# Substitutions in a minibinder against intraflagellar transport protein 81 homolog

Target, intraflagellar transport protein 81 homolog: MSEQIKFIIQELNKEPFNKKFNLISFDSLRTDNLLQIVNDVFTEVDPKMKTDVRAEDPEQMVLKNLNFLRVLKYKPPETMDLSDFRQGLVTGEKSVIYHILEWILRRVPELKKNEHIWHNFL

Starting binder: MKEIKKLIEELKEFAEKIEKKNNGEEINDIGEIYFTFNVDLLIYIYQKKPDIKSNKELMIQIVEFILSDDSLFSDEEDINKIKDLLKKLIKELK

Nothing was tested at the bench, so all structures and binding effects here are a model's predictions.

## p.Ile45Leu + p.Leu58Ala + p.Gln61Phe

In the starting binder, Ile45 in the second helix rested against target Glu59. In the third helix, Leu58 lay against target Glu59 and Gln60, and Gln61 hydrogen-bonded to Gln60. Replacing all three greatly reduced predicted binding, and the variant could not be placed reliably on the target. Alanine offers less packing surface and phenylalanine cannot make glutamine's hydrogen bond, but this variant could not separate the causes.

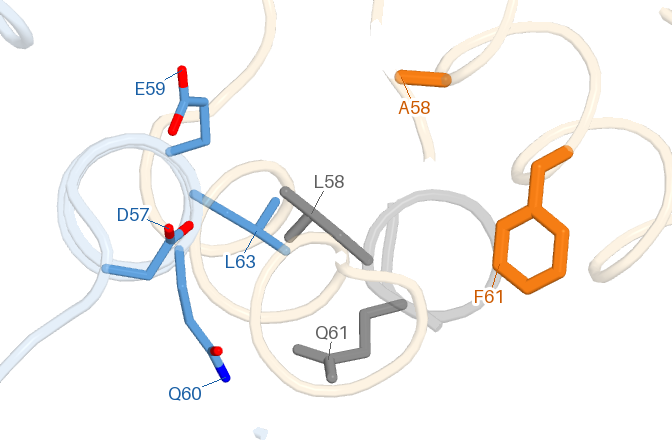
Binder p.Leu58Ala and p.Gln61Phe are overlaid on the earlier pose near target Glu59, Gln60 and Leu63, with old side chains gray, new ones orange and target residues blue. Here and below, any dashes link polar atoms that lie close in one sampled model; the text goes by what most predictions agree on, which may be fewer bonds.

## p.Lys48Glu

Lys48, in the binder's second helix, formed a salt bridge with target Glu59. With glutamate there, predicted binding was weaker, and the binding mode became uncertain. Reversing the charge probably turned attraction into repulsion. The starting design remained the running best.

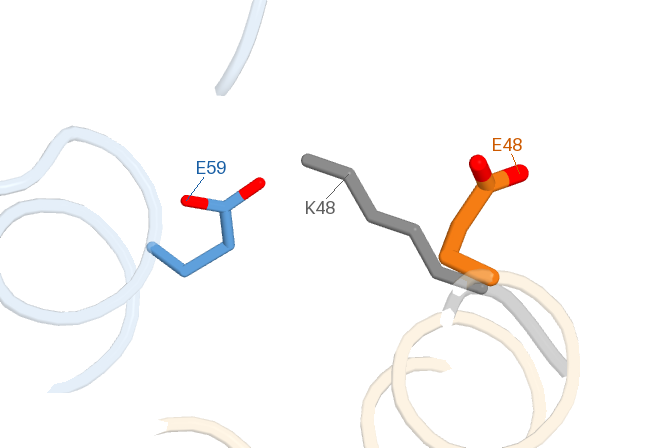
Binder p.Lys48Glu is shown with target Glu59.

## p.Glu26Asp + p.Tyr34Ala + p.Asp40Asn

Binder loop residue Glu26 touched the like-charged target Glu78. In the second helix, Tyr34 packed against target Leu66, Leu69 and Arg70 and hydrogen-bonded to the backbone of Leu69 and Tyr74, while Asp40 formed a salt bridge with target Arg86. Predicted binding was much weaker for this variant, which had no dependable pose. Losing the aromatic ring, the negative charge at position 40, or both could explain that.

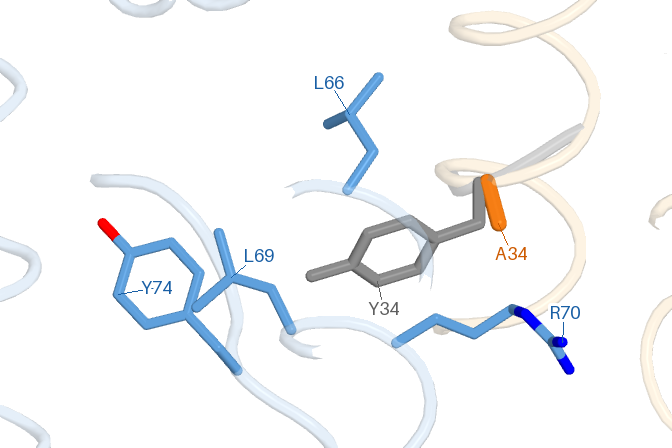
Binder p.Tyr34Ala is overlaid on the earlier pose beside target Leu66, Leu69, Arg70 and Tyr74.

## p.Phe65Ser

Phe65, in the binder's third helix, leaned against target Asn67. Serine improved predicted binding, and this variant became the running best. Ser65 hydrogen-bonded to Asn67, and binder Ile27 gained contact with target Leu82. A small hydroxyl side chain likely suited the polar amide better than a bulky nonpolar ring did.

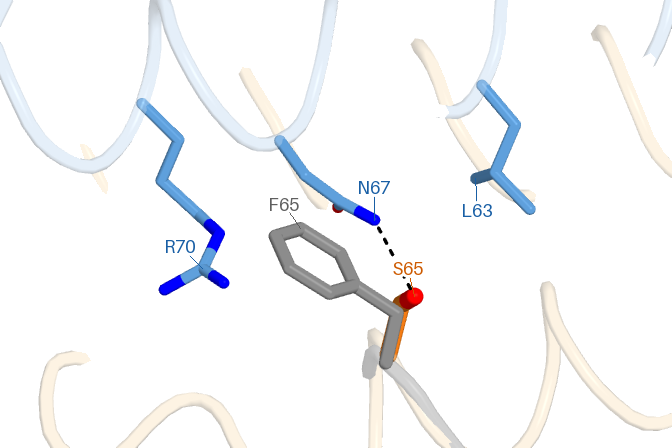
Binder p.Phe65Ser is shown with target Leu63, Asn67 and Arg70.

## p.Tyr34Phe

In the running best, binder Tyr34 lay against target Leu66, Leu69 and Arg70 and hydrogen-bonded to the backbone of Tyr74. Predicted binding was sharply reduced with phenylalanine, and no trustworthy pose emerged. These residues differ only by a hydroxyl, so its bond to the target backbone was probably essential to seating the ring.

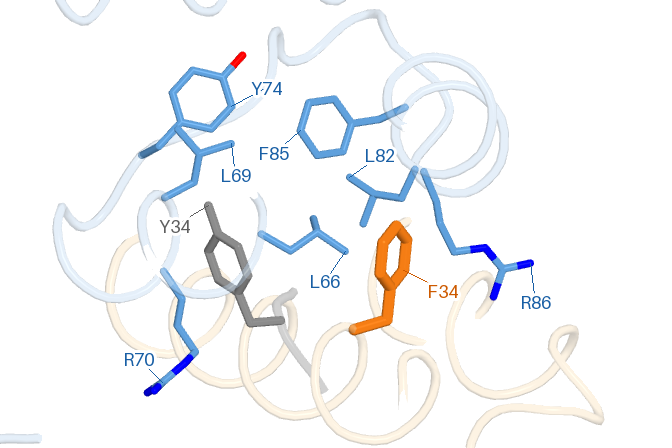
Binder p.Tyr34Phe is shown among target residues including Leu66, Leu69, Arg70 and Tyr74.

## p.Ser65Tyr

This substitution replaced binder Ser65, the hydrogen-bond partner of target Asn67. It made predicted binding far weaker and left the binder's placement unresolved. Tyrosine also carries a hydroxyl, but at the end of a long ring, probably too far out to reproduce serine's bond.

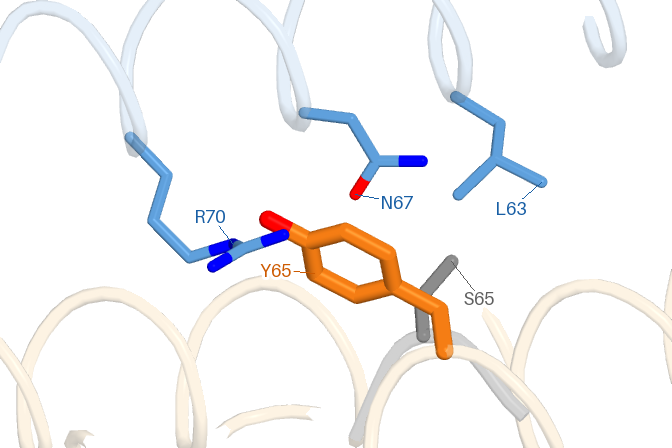
Binder p.Ser65Tyr is overlaid on the earlier pose near target Leu63, Asn67 and Arg70.

## p.Gln61Leu

Binder Gln61 hydrogen-bonded to target Gln60. Leucine reduced predicted binding. The binder shifted, leaving Leu61 just grazing target Asn120 and Phe121. Binder Phe37 and Asn38 gained contact with target Arg70, and Tyr34 with Lys73. However, Tyr34 lost its packing against Leu69 and its bond to the Tyr74 backbone, and Ile27 left Leu82. The Gln61 hydrogen bond may therefore have helped align the whole interface.

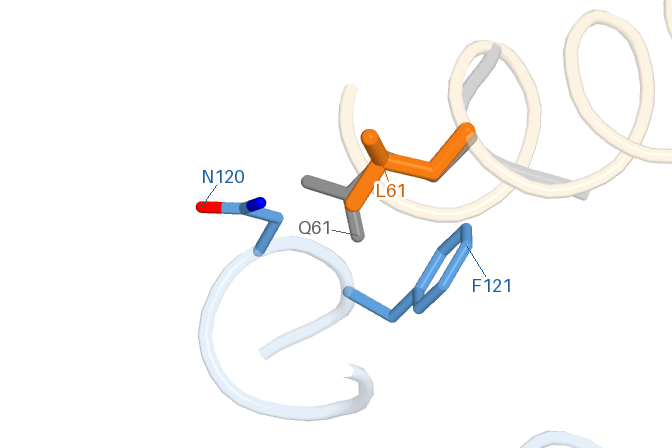
Binder p.Gln61Leu is shown near target Asn120 and Phe121, with the old binder overlaid on the new pose.

## p.Asp40Gln

Binder Asp40 lay against target Arg86 and formed a salt bridge with it. A large reduction in predicted binding followed the change to glutamine, and the model found no convincing pose. An amide can hydrogen-bond to arginine but cannot balance its charge, which suggested that this position needed an acid.

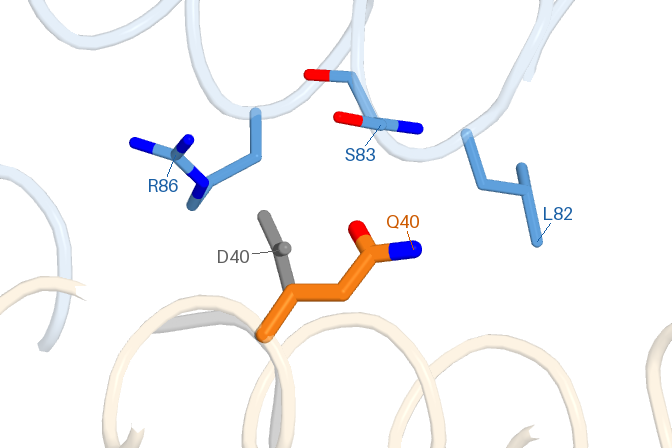
Binder p.Asp40Gln is overlaid on the earlier pose near target Leu82, Ser83 and Arg86.

## p.Ile45Leu

Here the substitution of binder Ile45, which touched target Glu59, was made alone. Predicted binding was much weaker, with no reliable docking position. Leucine has the same volume but branches farther from the backbone, so shape may have mattered. The single contact did not explain so large an effect.

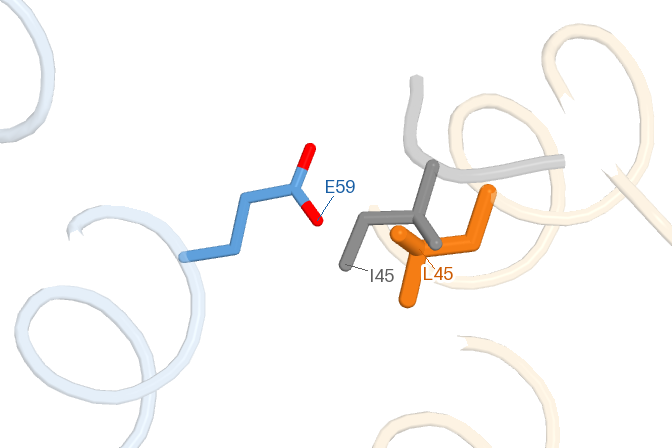
Binder p.Ile45Leu is shown with target Glu59.

## p.Ser65His

Histidine took the place of binder Ser65, which hydrogen-bonded to target Asn67. Predicted binding was greatly reduced, and the pose was uncertain. Histidine can make hydrogen bonds, so polarity alone was evidently insufficient. Phenylalanine, tyrosine and histidine all fared worse than serine, suggesting a preference for a small side chain.

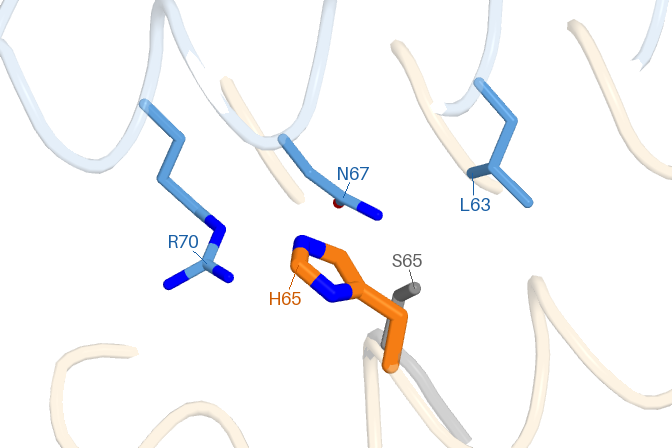
Binder p.Ser65His is overlaid on the earlier pose near target Leu63, Asn67 and Arg70.

## p.Asp40Glu

This substitution lengthened binder Asp40, the salt-bridge partner of target Arg86, by one methylene group. The variant had weaker predicted binding, although the penalty was smaller than with glutamine. Glu40 kept both the packing and the salt bridge with Arg86. Charge thus seemed to matter most, while the shorter aspartate may have held the pair with less strain or flexibility.

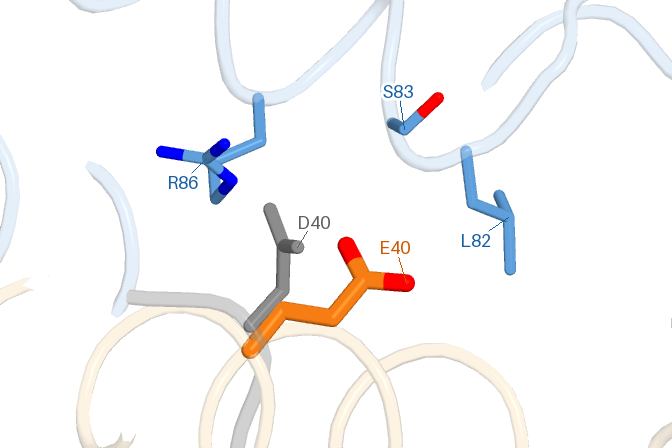
Binder p.Asp40Glu is shown with target Leu82, Ser83 and Arg86.

## p.Asn38Tyr

Asn38, in the binder's second helix, only brushed target Leu63 and Leu66. With tyrosine, predicted binding was far stronger, and the variant became the running best, carrying Ser65 with it. Tyr38 packed against target Leu63, Leu66 and Arg70 and hydrogen-bonded to Asn67 and Arg70. Binder Leu72 also came to rest against Arg70. The ring probably covered nonpolar surface that asparagine had left underused, while the hydroxyl satisfied the polar groups beside it.

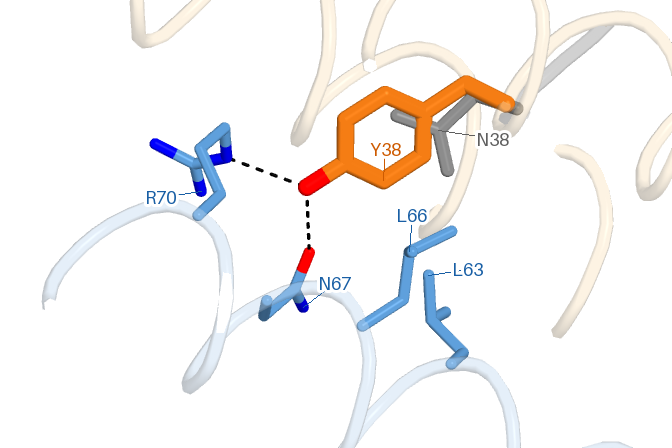
Binder p.Asn38Tyr is shown with target Leu63, Leu66, Asn67 and Arg70.

## p.Ile30Gln + p.Tyr38Thr + p.Leu41Val

All three positions lay in the binder's second helix. Ile30 touched target Lys73, Tyr38 engaged Leu63, Leu66, Asn67 and Arg70, and Leu41 packed against Val62 and Leu63. Together the substitutions made predicted binding much weaker.

In the shifted pose, Gln30 had no persistent contact, Thr38 reached only target Arg70, and Val41 scarcely met Leu66. Binder Tyr34 lost target Leu66 and Leu69, and gains elsewhere, including a salt bridge from binder Glu26 to target Lys75, did not compensate. Poorer coverage of the target's leucines was a plausible cause, though no single substitution could be blamed.

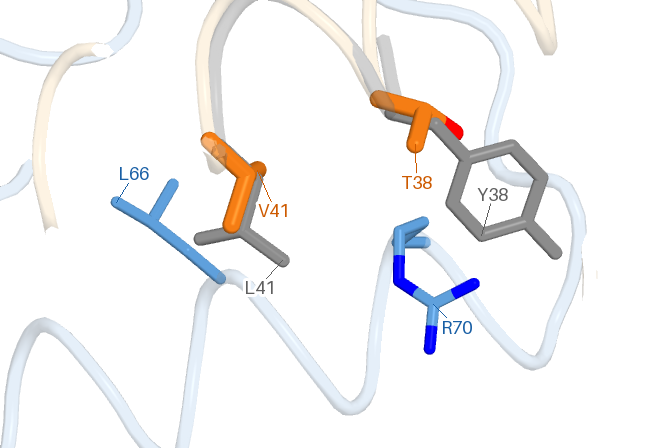
Binder p.Tyr38Thr and p.Leu41Val are shown near target Leu66 and Arg70, with the old binder overlaid on the new pose.

## p.Ser68Glu

Ser68, in the binder's third helix, made only glancing contact with target Arg70. Glutamate left predicted binding essentially unchanged and was not carried forward. Glu68 did form a salt bridge with Arg70, but binder Asp69 already paired with that arginine, so another acid may have added little.

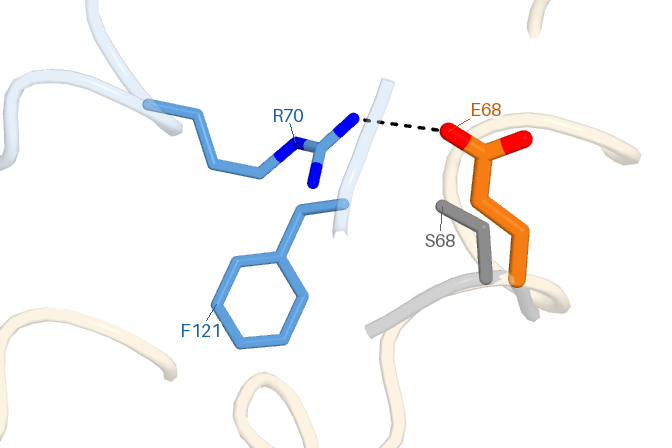
Binder p.Ser68Glu is shown with target Arg70 and Phe121.

## p.Leu41Ile + p.Ile45Thr + p.Asp69Ser

Binder Leu41 packed against target Val62 and Leu63, Ile45 touched Glu59, and Asp69, in a loop, formed a salt bridge with Arg70. This combination strongly reduced predicted binding.

Ile41 contacted target Arg86 instead, Thr45 made no lasting contact, and Ser69 hardly reached Arg70. Binder Leu58, Gln61 and Leu72 also lost interactions with target Leu63, Gln60 and Arg70, respectively, although binder Glu26 gained a salt bridge to Lys75. Lost nonpolar packing and the missing acid may both have contributed.

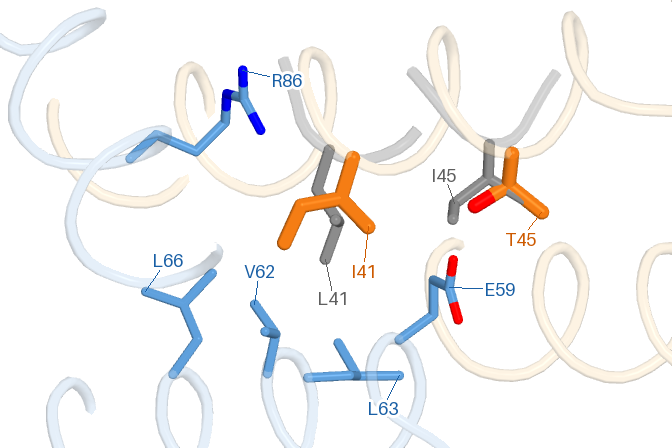
Binder p.Leu41Ile and p.Ile45Thr are shown with target Glu59, Val62, Leu63, Leu66 and Arg86.

## p.Glu16Tyr + p.Thr36Val + p.Tyr44Lys

Glu16, in the binder's first helix, had no consistent target contact. In the second helix, Thr36 touched target Leu82 and Tyr44 lay against Glu59. Predicted binding was improved, and all three substitutions passed into the running best.

Neither Tyr16 nor Lys44 held a stable contact, and Val36 only skimmed target Arg86. Binder Glu26 now packed against target Leu82 and hydrogen-bonded to its backbone, despite lying near the like-charged Asp81. Binder Phe37 lost target Pro76 and Leu82, and Leu41 lost Leu63. These contacts did not clearly explain the gain, and no substitution could be credited individually.

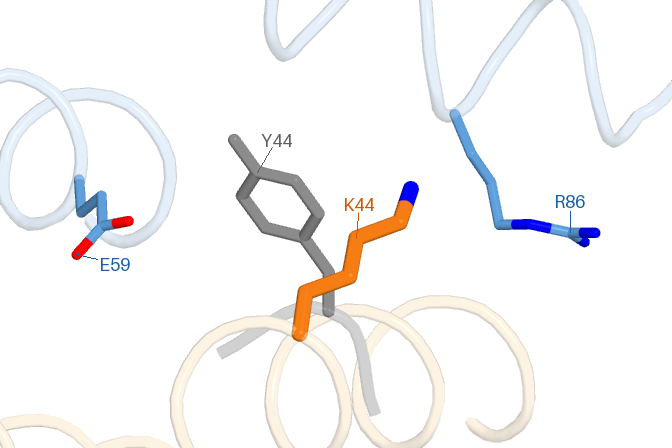
Binder p.Tyr44Lys is shown with target Glu59 and Arg86.

## p.Tyr34Val

Binder Tyr34 packed against target Leu66, Leu69 and Arg70 and hydrogen-bonded to the backbone of Leu69 and Tyr74. With valine, predicted binding was far weaker, and the model could not settle on a pose. Valine lacks both the ring and the hydroxyl. Since phenylalanine had also fared poorly, nonpolar contact alone seemed inadequate here.

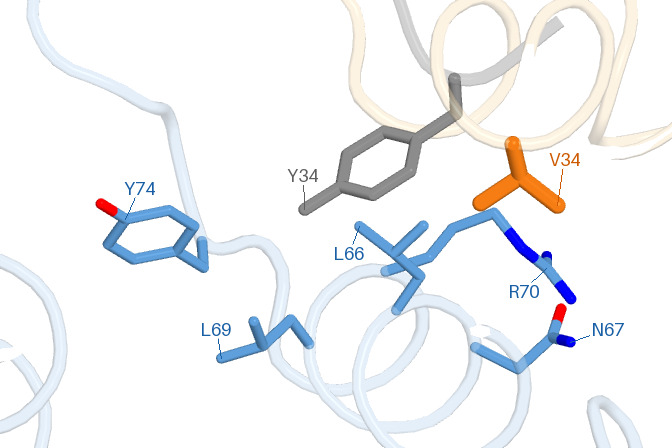
Binder p.Tyr34Val is shown with target Leu66, Asn67, Leu69, Arg70 and Tyr74.

## The overall best design

The best design carried p.Glu16Tyr + p.Thr36Val + p.Asn38Tyr + p.Tyr44Lys + p.Phe65Ser. Its predicted binding was far stronger than that of the starting design, and its interface was modelled with confidence.

Final binder: MKEIKKLIEELKEFAYKIEKKNNGEEINDIGEIYFVFYVDLLIKIYQKKPDIKSNKELMIQIVESILSDDSLFSDEEDINKIKDLLKKLIKELK

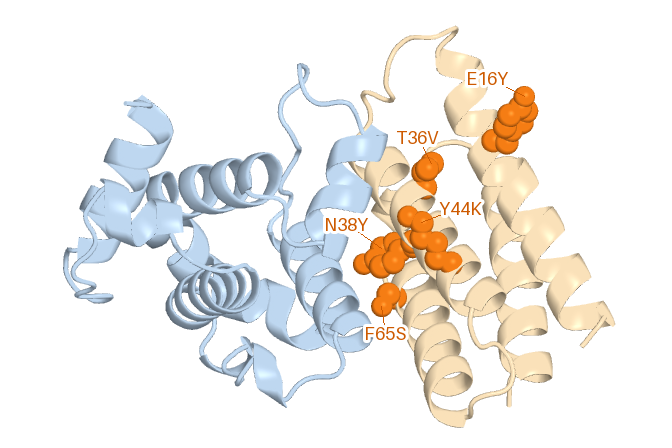
The whole final complex is shown with the target pale blue, the binder pale orange and side chains that differ from the start as orange spheres.

## What the predictions favored for this target

The predictions favored tyrosines at binder positions 34 and 38, with rings covering the target's Leu63, Leu66, Leu69 and Arg70 surface. Tyr34 also bonded to the target backbone, and Tyr38 to Asn67 and Arg70. Binder Phe37, Leu41, Leu58 and Ile62 supplied the surrounding nonpolar packing, though none was tested alone.

Around that core, the preferred binder residues were aspartate at 40 for target Arg86, glutamine at 61 for Gln60, and a small serine at 65 for Asn67. In the final model, binder Asp69 paired with target Arg70, and Glu19 with Arg86. Ile45 and Lys48 fared better than their replacements in earlier backgrounds, although neither was among the final contacts.

The predictions argued against removing the Tyr34 hydroxyl, neutralizing or lengthening Asp40, putting a ring at 65, using leucine at 45 or 61, or placing an acid at 48 near target Glu59. An extra acid for Arg70 brought no predicted benefit. The largest predicted gain came from replacing a residue that fell short of the target with one that could both pack and hydrogen-bond.